Scientist: The target is a nucleotidyltransferase from Actinomycetes: MRAIWNDVVVAESEATVVVEGNHYFPPEAVRWDLLESSSTRTTCPWKGEAHYWSLAGAGPDGVDSVWAYPEPKDAAAEISGHAAFGSGFRVMA

The starting minibinder is: GLLADRAAAARSDPEYVLYRERLRAVLRDFPDRSDREIGRLFVERNPEFGQPVDPPFVRYVRRRQ

Predicted starting complex, target first:
Amino acid sequence: MRAIWNDVVVAESEATVVVEGNHYFPPEAVRWDLLESSSTRTTCPWKGEAHYWSLAGAGPDGVDSVWAYPEPKDAAAEISGHAAFGSGFRVMA
Amino acid sequence: GLLADRAAAARSDPEYVLYRERLRAVLRDFPDRSDREIGRLFVERNPEFGQPVDPPFVRYVRRRQ
């Protein structure tokens, strides 16, 4: 599985977890050097607090386009620190 | 699997049920807003929850209406 923005592969793994239709990539499979941390926080009632990253240099569409749950609730423990990718990415095999 | 079982158990929690019903109300009032905008409108109308709803959960609820 790969997360692609334009022609750039930002994440690649065969060990993604699918939750609510999103692929969650292991943190070691993610190009964090292409991402900028964000202060944006949201809550899922069963996954916990989401943290966000923006794709550097991608303009407004790249803002908060990547998220993860660093300290998820127990129900989502399997995806702790795993990153998912927003609609501006192509997520494909 | 364990994740699916844990998710199902979380969905029976009375706080989860209230949260989901409040989100459905926002979606009915603003059906054409993006998932991100709905997440912000949720906390505006329900300030006791403190943070915007994350867009992936908004999308999940939207698709199951």

All structures and outcomes here are computed predictions, untested by experiment.

The first variant carries Asp54→Glu and Phe57→Leu. Binder Asp54 hydrogen-bonds to target Tyr69 and the backbone of Thr43 and Cys44, while Phe57 rests on target Cys44, Pro45 and Trp46. How should it rank against the starting design?

Colleague: Below it in predicted binding, so the start remains the running best. No reliable pose emerges, and the two edits' effects can't be separated.

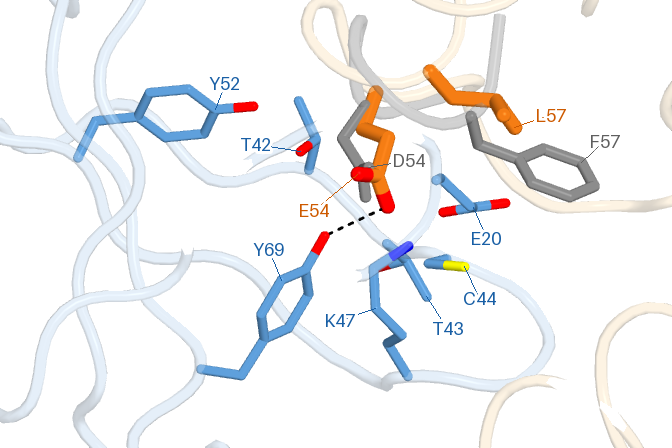
Asp54→Glu and Phe57→Leu near target Thr43, Cys44 and Tyr69, with old side chains gray, new ones orange and target residues blue. In every panel, a dashed line is a polar contact in that particular model; the text follows the consensus of the predictions, so the two can differ.

Scientist: Binder Tyr16 lies against target Pro45 and Trp46, and Arg59 has no lasting contact. Is Tyr16→Asn with Arg59→Glu expected to enhance or reduce affinity?

Colleague: Neither is expected, so the start stays. Asn16 keeps only Pro45, and Glu59 finds no partner. New contacts may compensate: binder Ala10 meets target Trp46, and binder Arg11 forms a salt bridge with target Glu20.

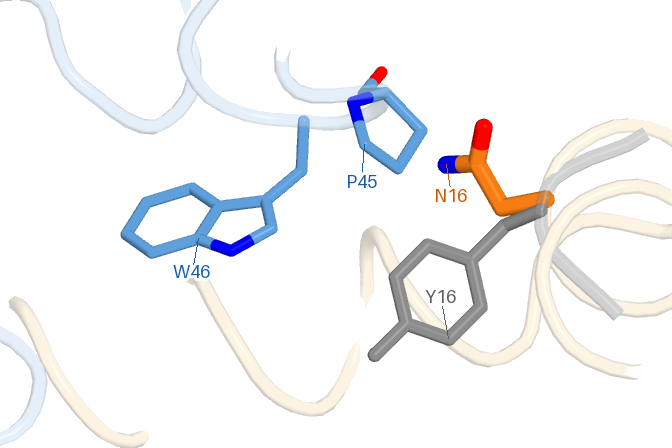
Tyr16→Asn beside target Pro45 and Trp46.

Scientist: Does Asp54→Tyr alone, replacing that hydrogen-bonding loop residue, push affinity up or down?

Colleague: Down, in the prediction, with no dependable pose. A bulky ring probably fits poorly where the small carboxylate sits.

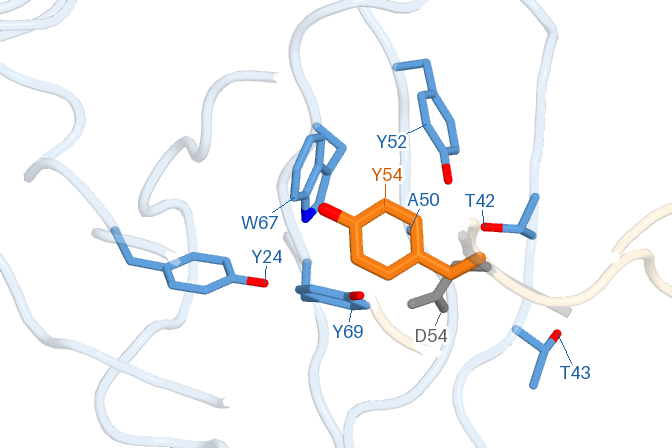
Asp54→Tyr, overlaid on the earlier pose, near target Thr42, Thr43 and Tyr69.

Scientist: In the binder's first helix, Ala7 touches target Trp46. In its second, Tyr19 touches target Pro45 and hydrogen-bonds to the Thr43 backbone. Might Ala7→Leu with Tyr19→Gln bind more poorly?

Colleague: No, it is predicted to bind far better and becomes the running best. Leu7 retains Trp46, Gln19 keeps only Pro45, and binder Arg11 pairs with target Glu20. Leucine may cover the tryptophan ring more fully, though this variant doesn't isolate it.

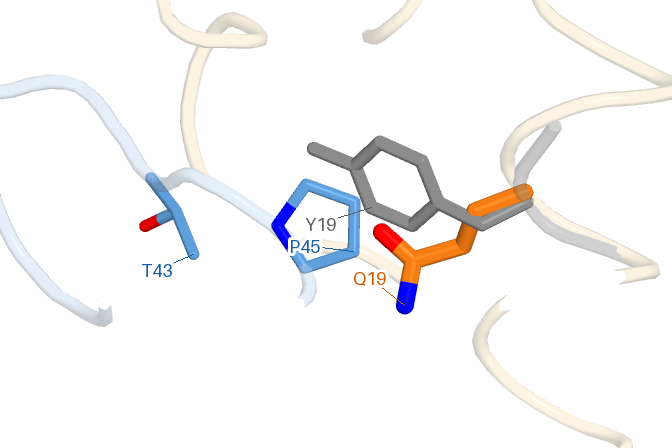
Tyr19→Gln beside target Thr43 and Pro45.

Scientist: Arg11 now has that salt bridge, and Asp54 hydrogen-bonds to target Thr42, Thr43 and Tyr69. Would ordering Arg11→Lys with Asp54→Lys give me a better binder?

Colleague: No, a far worse one is predicted, without a credible pose. Reversing the charge at 54 may disrupt its polar network, but Lys11 could contribute.

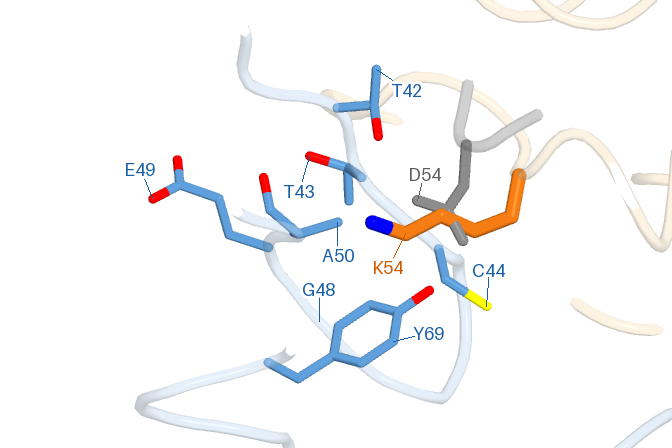
Asp54→Lys, overlaid on the earlier pose, near target Thr42, Cys44 and Tyr69.

Scientist: In the binder's loop, Gln51 hydrogen-bonds to target Thr43 and Glu49, and Pro52 pairs backbone to backbone with Thr43. Where does Gln51→His with Pro52→His rank against the running best?

Colleague: Far below in predicted binding, and its placement is uncertain. Losing proline's rigidity or glutamine's hydrogen bonds could each matter.

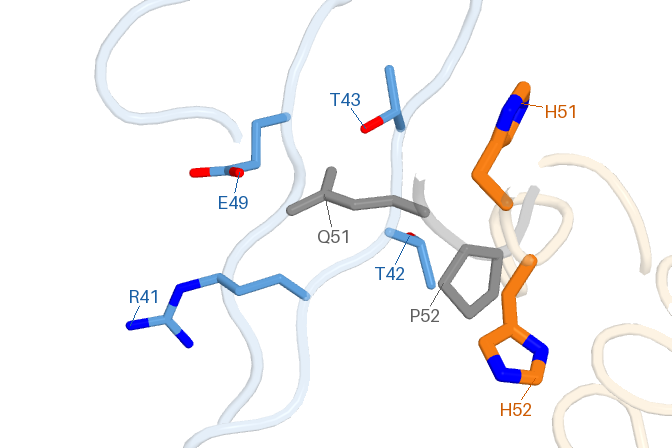
Gln51→His and Pro52→His near target Arg41, Thr42, Thr43 and Glu49.

Scientist: Arg11→Asn replaces the partner of target Glu20, and Gln19→Trp replaces a contact with target Pro45. Is the pair affinity-enhancing or affinity-reducing?

Colleague: It is expected to be reducing. Asn11 loses the salt bridge, although Trp19 reaches target Thr43 as well as Pro45, and binder Asp54 pairs with target Lys47. The cost could lie in the lost charge or the larger ring.

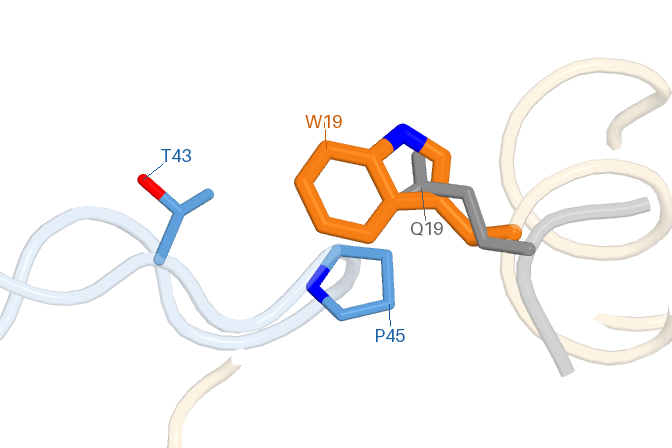
Gln19→Trp beside target Thr43 and Pro45.

Scientist: Gln51 bonds to target Thr43 and Glu49, and Tyr60, in the binder's fourth helix, leans on target Glu20. Which way do Gln51→Asn and Tyr60→Arg move affinity?

Colleague: Up, by prediction, and both carry forward. Asn51 keeps those bonds and adds packing against target Arg41 and Thr42. Arg60 forms a salt bridge with Glu20, as binder Asp54 does with target Lys47. Binder Arg11 loses Glu20, and binder Arg36 loses its bond to the target's Val63 backbone. A snugger amide or the new charge pairing may be responsible.

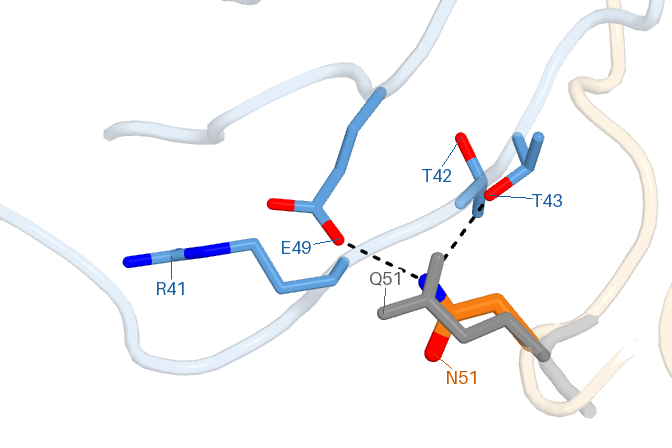
Gln51→Asn among target Arg41, Thr42, Thr43 and Glu49.

Scientist: Tyr16 covers target Pro45 and Trp46, and binder Pro55 touches target Thr42. Might Tyr16→Met with Pro55→Ser weaken binding?

Colleague: Yes, much poorer binding is expected, with no trustworthy pose. Both edits trade rings for flexible side chains, which may loosen the fit.

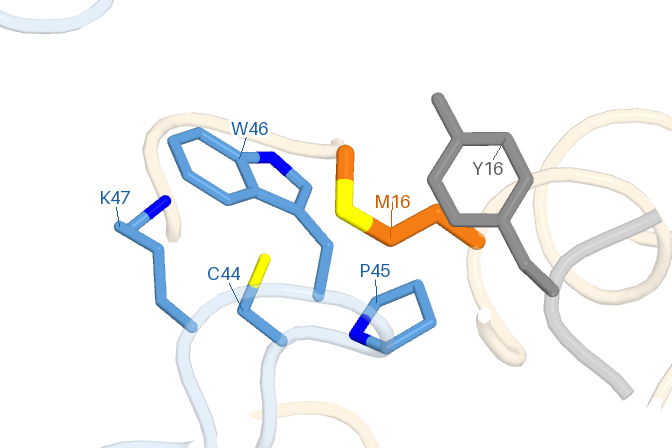
Tyr16→Met, overlaid on the earlier pose, near target Pro45 and Trp46.

Scientist: Tyr16 and Gln19 both contact target Pro45. Would Tyr16→Gln with Gln19→Ala give me a better binder?

Colleague: No, the predicted binder is far worse and can't be placed reliably. Trimming both side chains may leave too little surface against that proline.

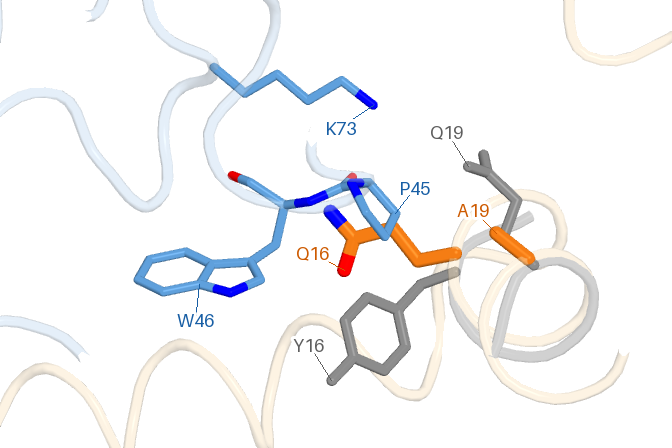
Tyr16→Gln and Gln19→Ala, overlaid on the earlier pose, near target Pro45, Trp46 and Lys73.

Scientist: How does Gln19→Tyr alone rank, restoring the original residue against target Pro45?

Colleague: Above the running best in predicted binding, so it is kept. Tyr19 still touches Pro45, and binder Glu15 gains a salt bridge to target Lys73. An aromatic face probably suits the proline ring. This also suggests that Leu7 drives the earlier gain, despite its pairing with Gln19.

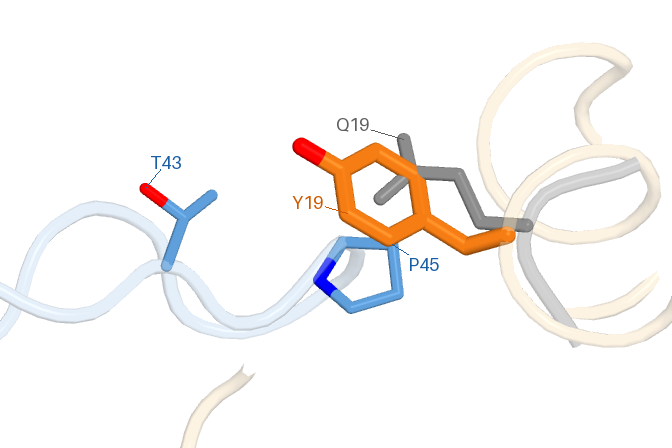
Gln19→Tyr beside target Thr43 and Pro45.

Scientist: Pro52 bonds to the target's Thr43 backbone, and Phe57 sits on target Cys44, Pro45 and Trp46. Should Pro52→Ala with Phe57→Met enhance or reduce affinity?

Colleague: A large reduction is expected, with no convincing pose. A floppier loop, lost aromatic packing or both could explain it.

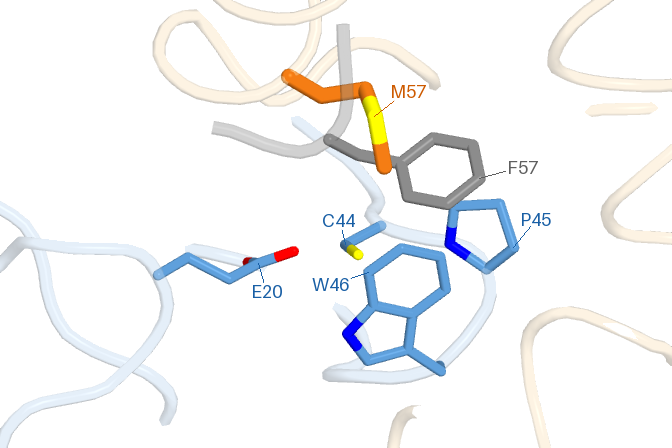
Phe57→Met near target Glu20, Cys44, Pro45 and Trp46.

Scientist: Binder Leu3 touches target Val19 and Trp46, while Arg11 now lacks a steady partner. Do Leu3→Val and Arg11→Glu push affinity up or down?

Colleague: Up, as modelled, making this the running best. Val3 keeps both contacts and adds target Glu78, while Glu11 stays unengaged. Valine may fit more neatly, but the contacts don't settle which edit helps.

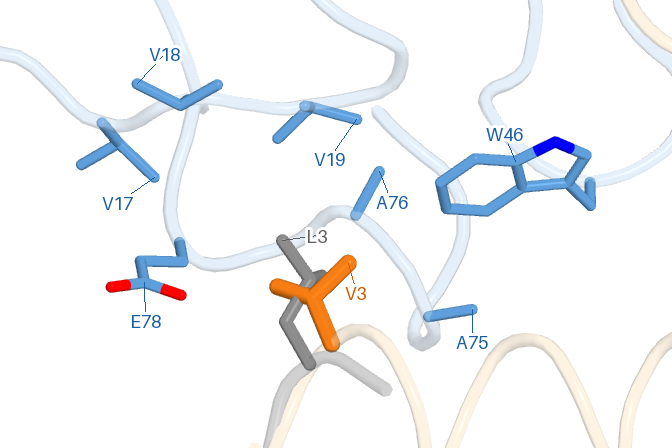
Leu3→Val near target Val19, Trp46 and Glu78.

Scientist: Leu7 rests on target Trp46, and Arg60 now only grazes target Glu20. Might Leu7→Ile with Arg60→Lys bind more poorly?

Colleague: Yes, far poorer binding is expected, although Ile7 keeps Trp46 and Lys60 forms a salt bridge with Glu20. Binder Val3, Arg6 and Glu15 lose their links to target Trp46, Asp74 and Lys73, respectively. Perhaps isoleucine's branching near the backbone shifts the first helix, but neither edit is isolated.

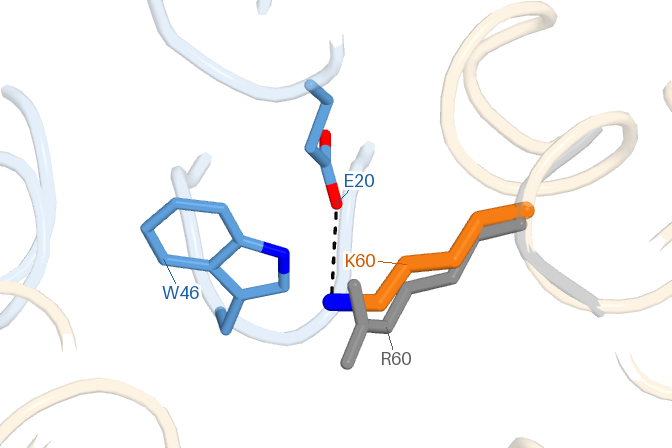
Arg60→Lys near target Glu20 and Trp46.

Scientist: Tyr16 lies on target Pro45 and Trp46, and Arg36, in the binder's third helix, brushes target Val63 and Asp64. Would ordering Tyr16→Ser with Arg36→Asp improve my binder?

Colleague: No, it is predicted to be far worse. Neither new residue holds a contact. Serine may be too short to reach Pro45, which asparagine still touches, and Asp36 might be repelled by target Asp64.

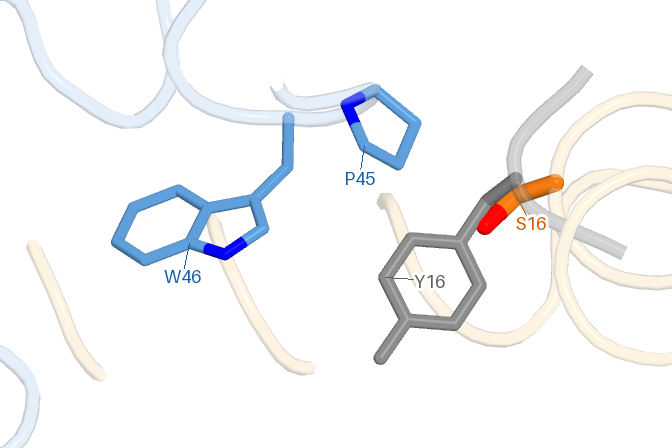
Tyr16→Ser beside target Pro45 and Trp46.

Scientist: Asn51 touches target Arg41 and Thr42 and hydrogen-bonds to Thr43 and Glu49, while Pro52 bonds to the Thr43 backbone. How should Asn51→Val with Pro52→Met rank?

Colleague: Below the running best in predicted binding. Met52 keeps the backbone bond and touches Thr42, while Val51 meets Arg41, Thr42 and Thr43 without hydrogen bonds. Binder Tyr19 and Asp54 gain packing against Thr43, but Asp54 loses its Thr42 bond and its packing against target Tyr69. Extra packing seemingly can't replace the polar contacts.

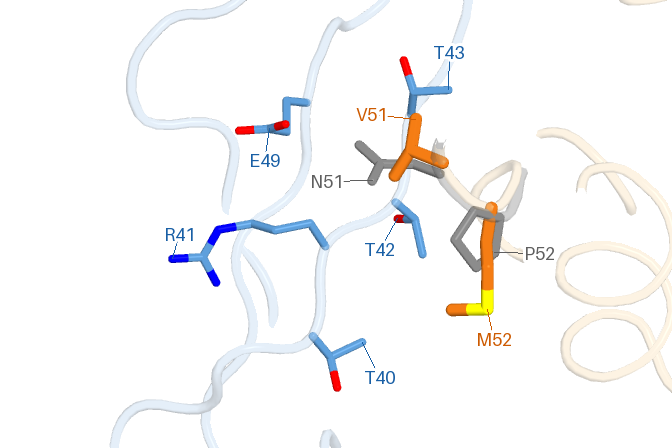
Asn51→Val and Pro52→Met near target Arg41, Thr42, Thr43 and Glu49.

Scientist: Binder Arg6 bonds to the target's Asp74 backbone and touches Ala75, and Pro52 pairs with target Thr43. Is Arg6→Phe with Pro52→Tyr affinity-enhancing or affinity-reducing?

Colleague: It is expected to be strongly reducing, and the pose is unresolved. Phenylalanine can't donate arginine's hydrogen bond, and tyrosine may unsettle the loop.

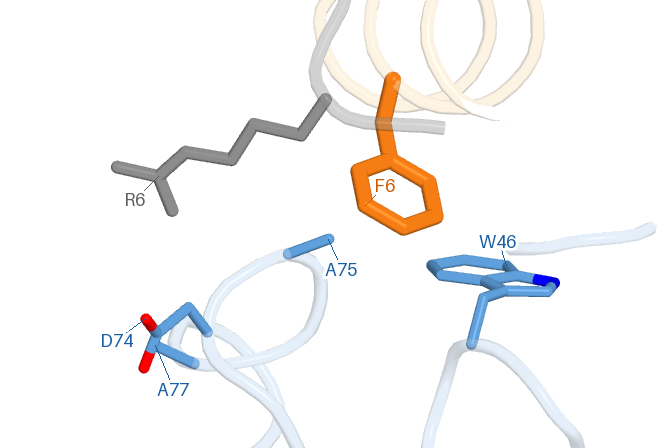
Arg6→Phe near target Trp46, Asp74, Ala75 and Ala77.

Scientist: Which design is best overall?

Colleague: The one carrying Leu3→Val, Ala7→Leu, Arg11→Glu, Gln51→Asn and Tyr60→Arg. It has a confidently modelled interface and is predicted to bind far better than the start: GLVADRLAAAESDPEYVLYRERLRAVLRDFPDRSDREIGRLFVERNPEFGNPVDPPFVRRVRRRQ

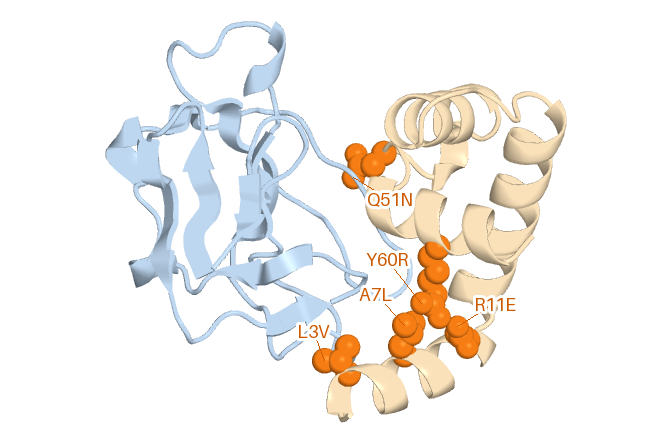
The final complex, with the target pale blue, the binder pale orange and side chains that differ from the start as orange spheres.

Scientist: What does this target want from a binder?

Colleague: The predictions favor hydrophobic cover around target Pro45 and Trp46, supplied by binder Val3 and Leu7 and the rings of Tyr16, Tyr19 and Phe57. Around target Thr42 and Thr43, they favor a compact, hydrogen-bonding binder loop with Asn51, Pro52 and Asp54. At the edges, binder Arg6, Glu15 and Pro56 meet target Asp74, Lys73 and Trp67, respectively.

They argue against replacing Asp54 with a bulky ring. They also discourage removing Pro52 or Phe57, stripping the cover from target Pro45, or trading the loop's hydrogen bonds for nonpolar packing, though these warnings rest on paired edits. A salt bridge to target Glu20 appears optional, since it occurs in both better- and worse-ranked variants.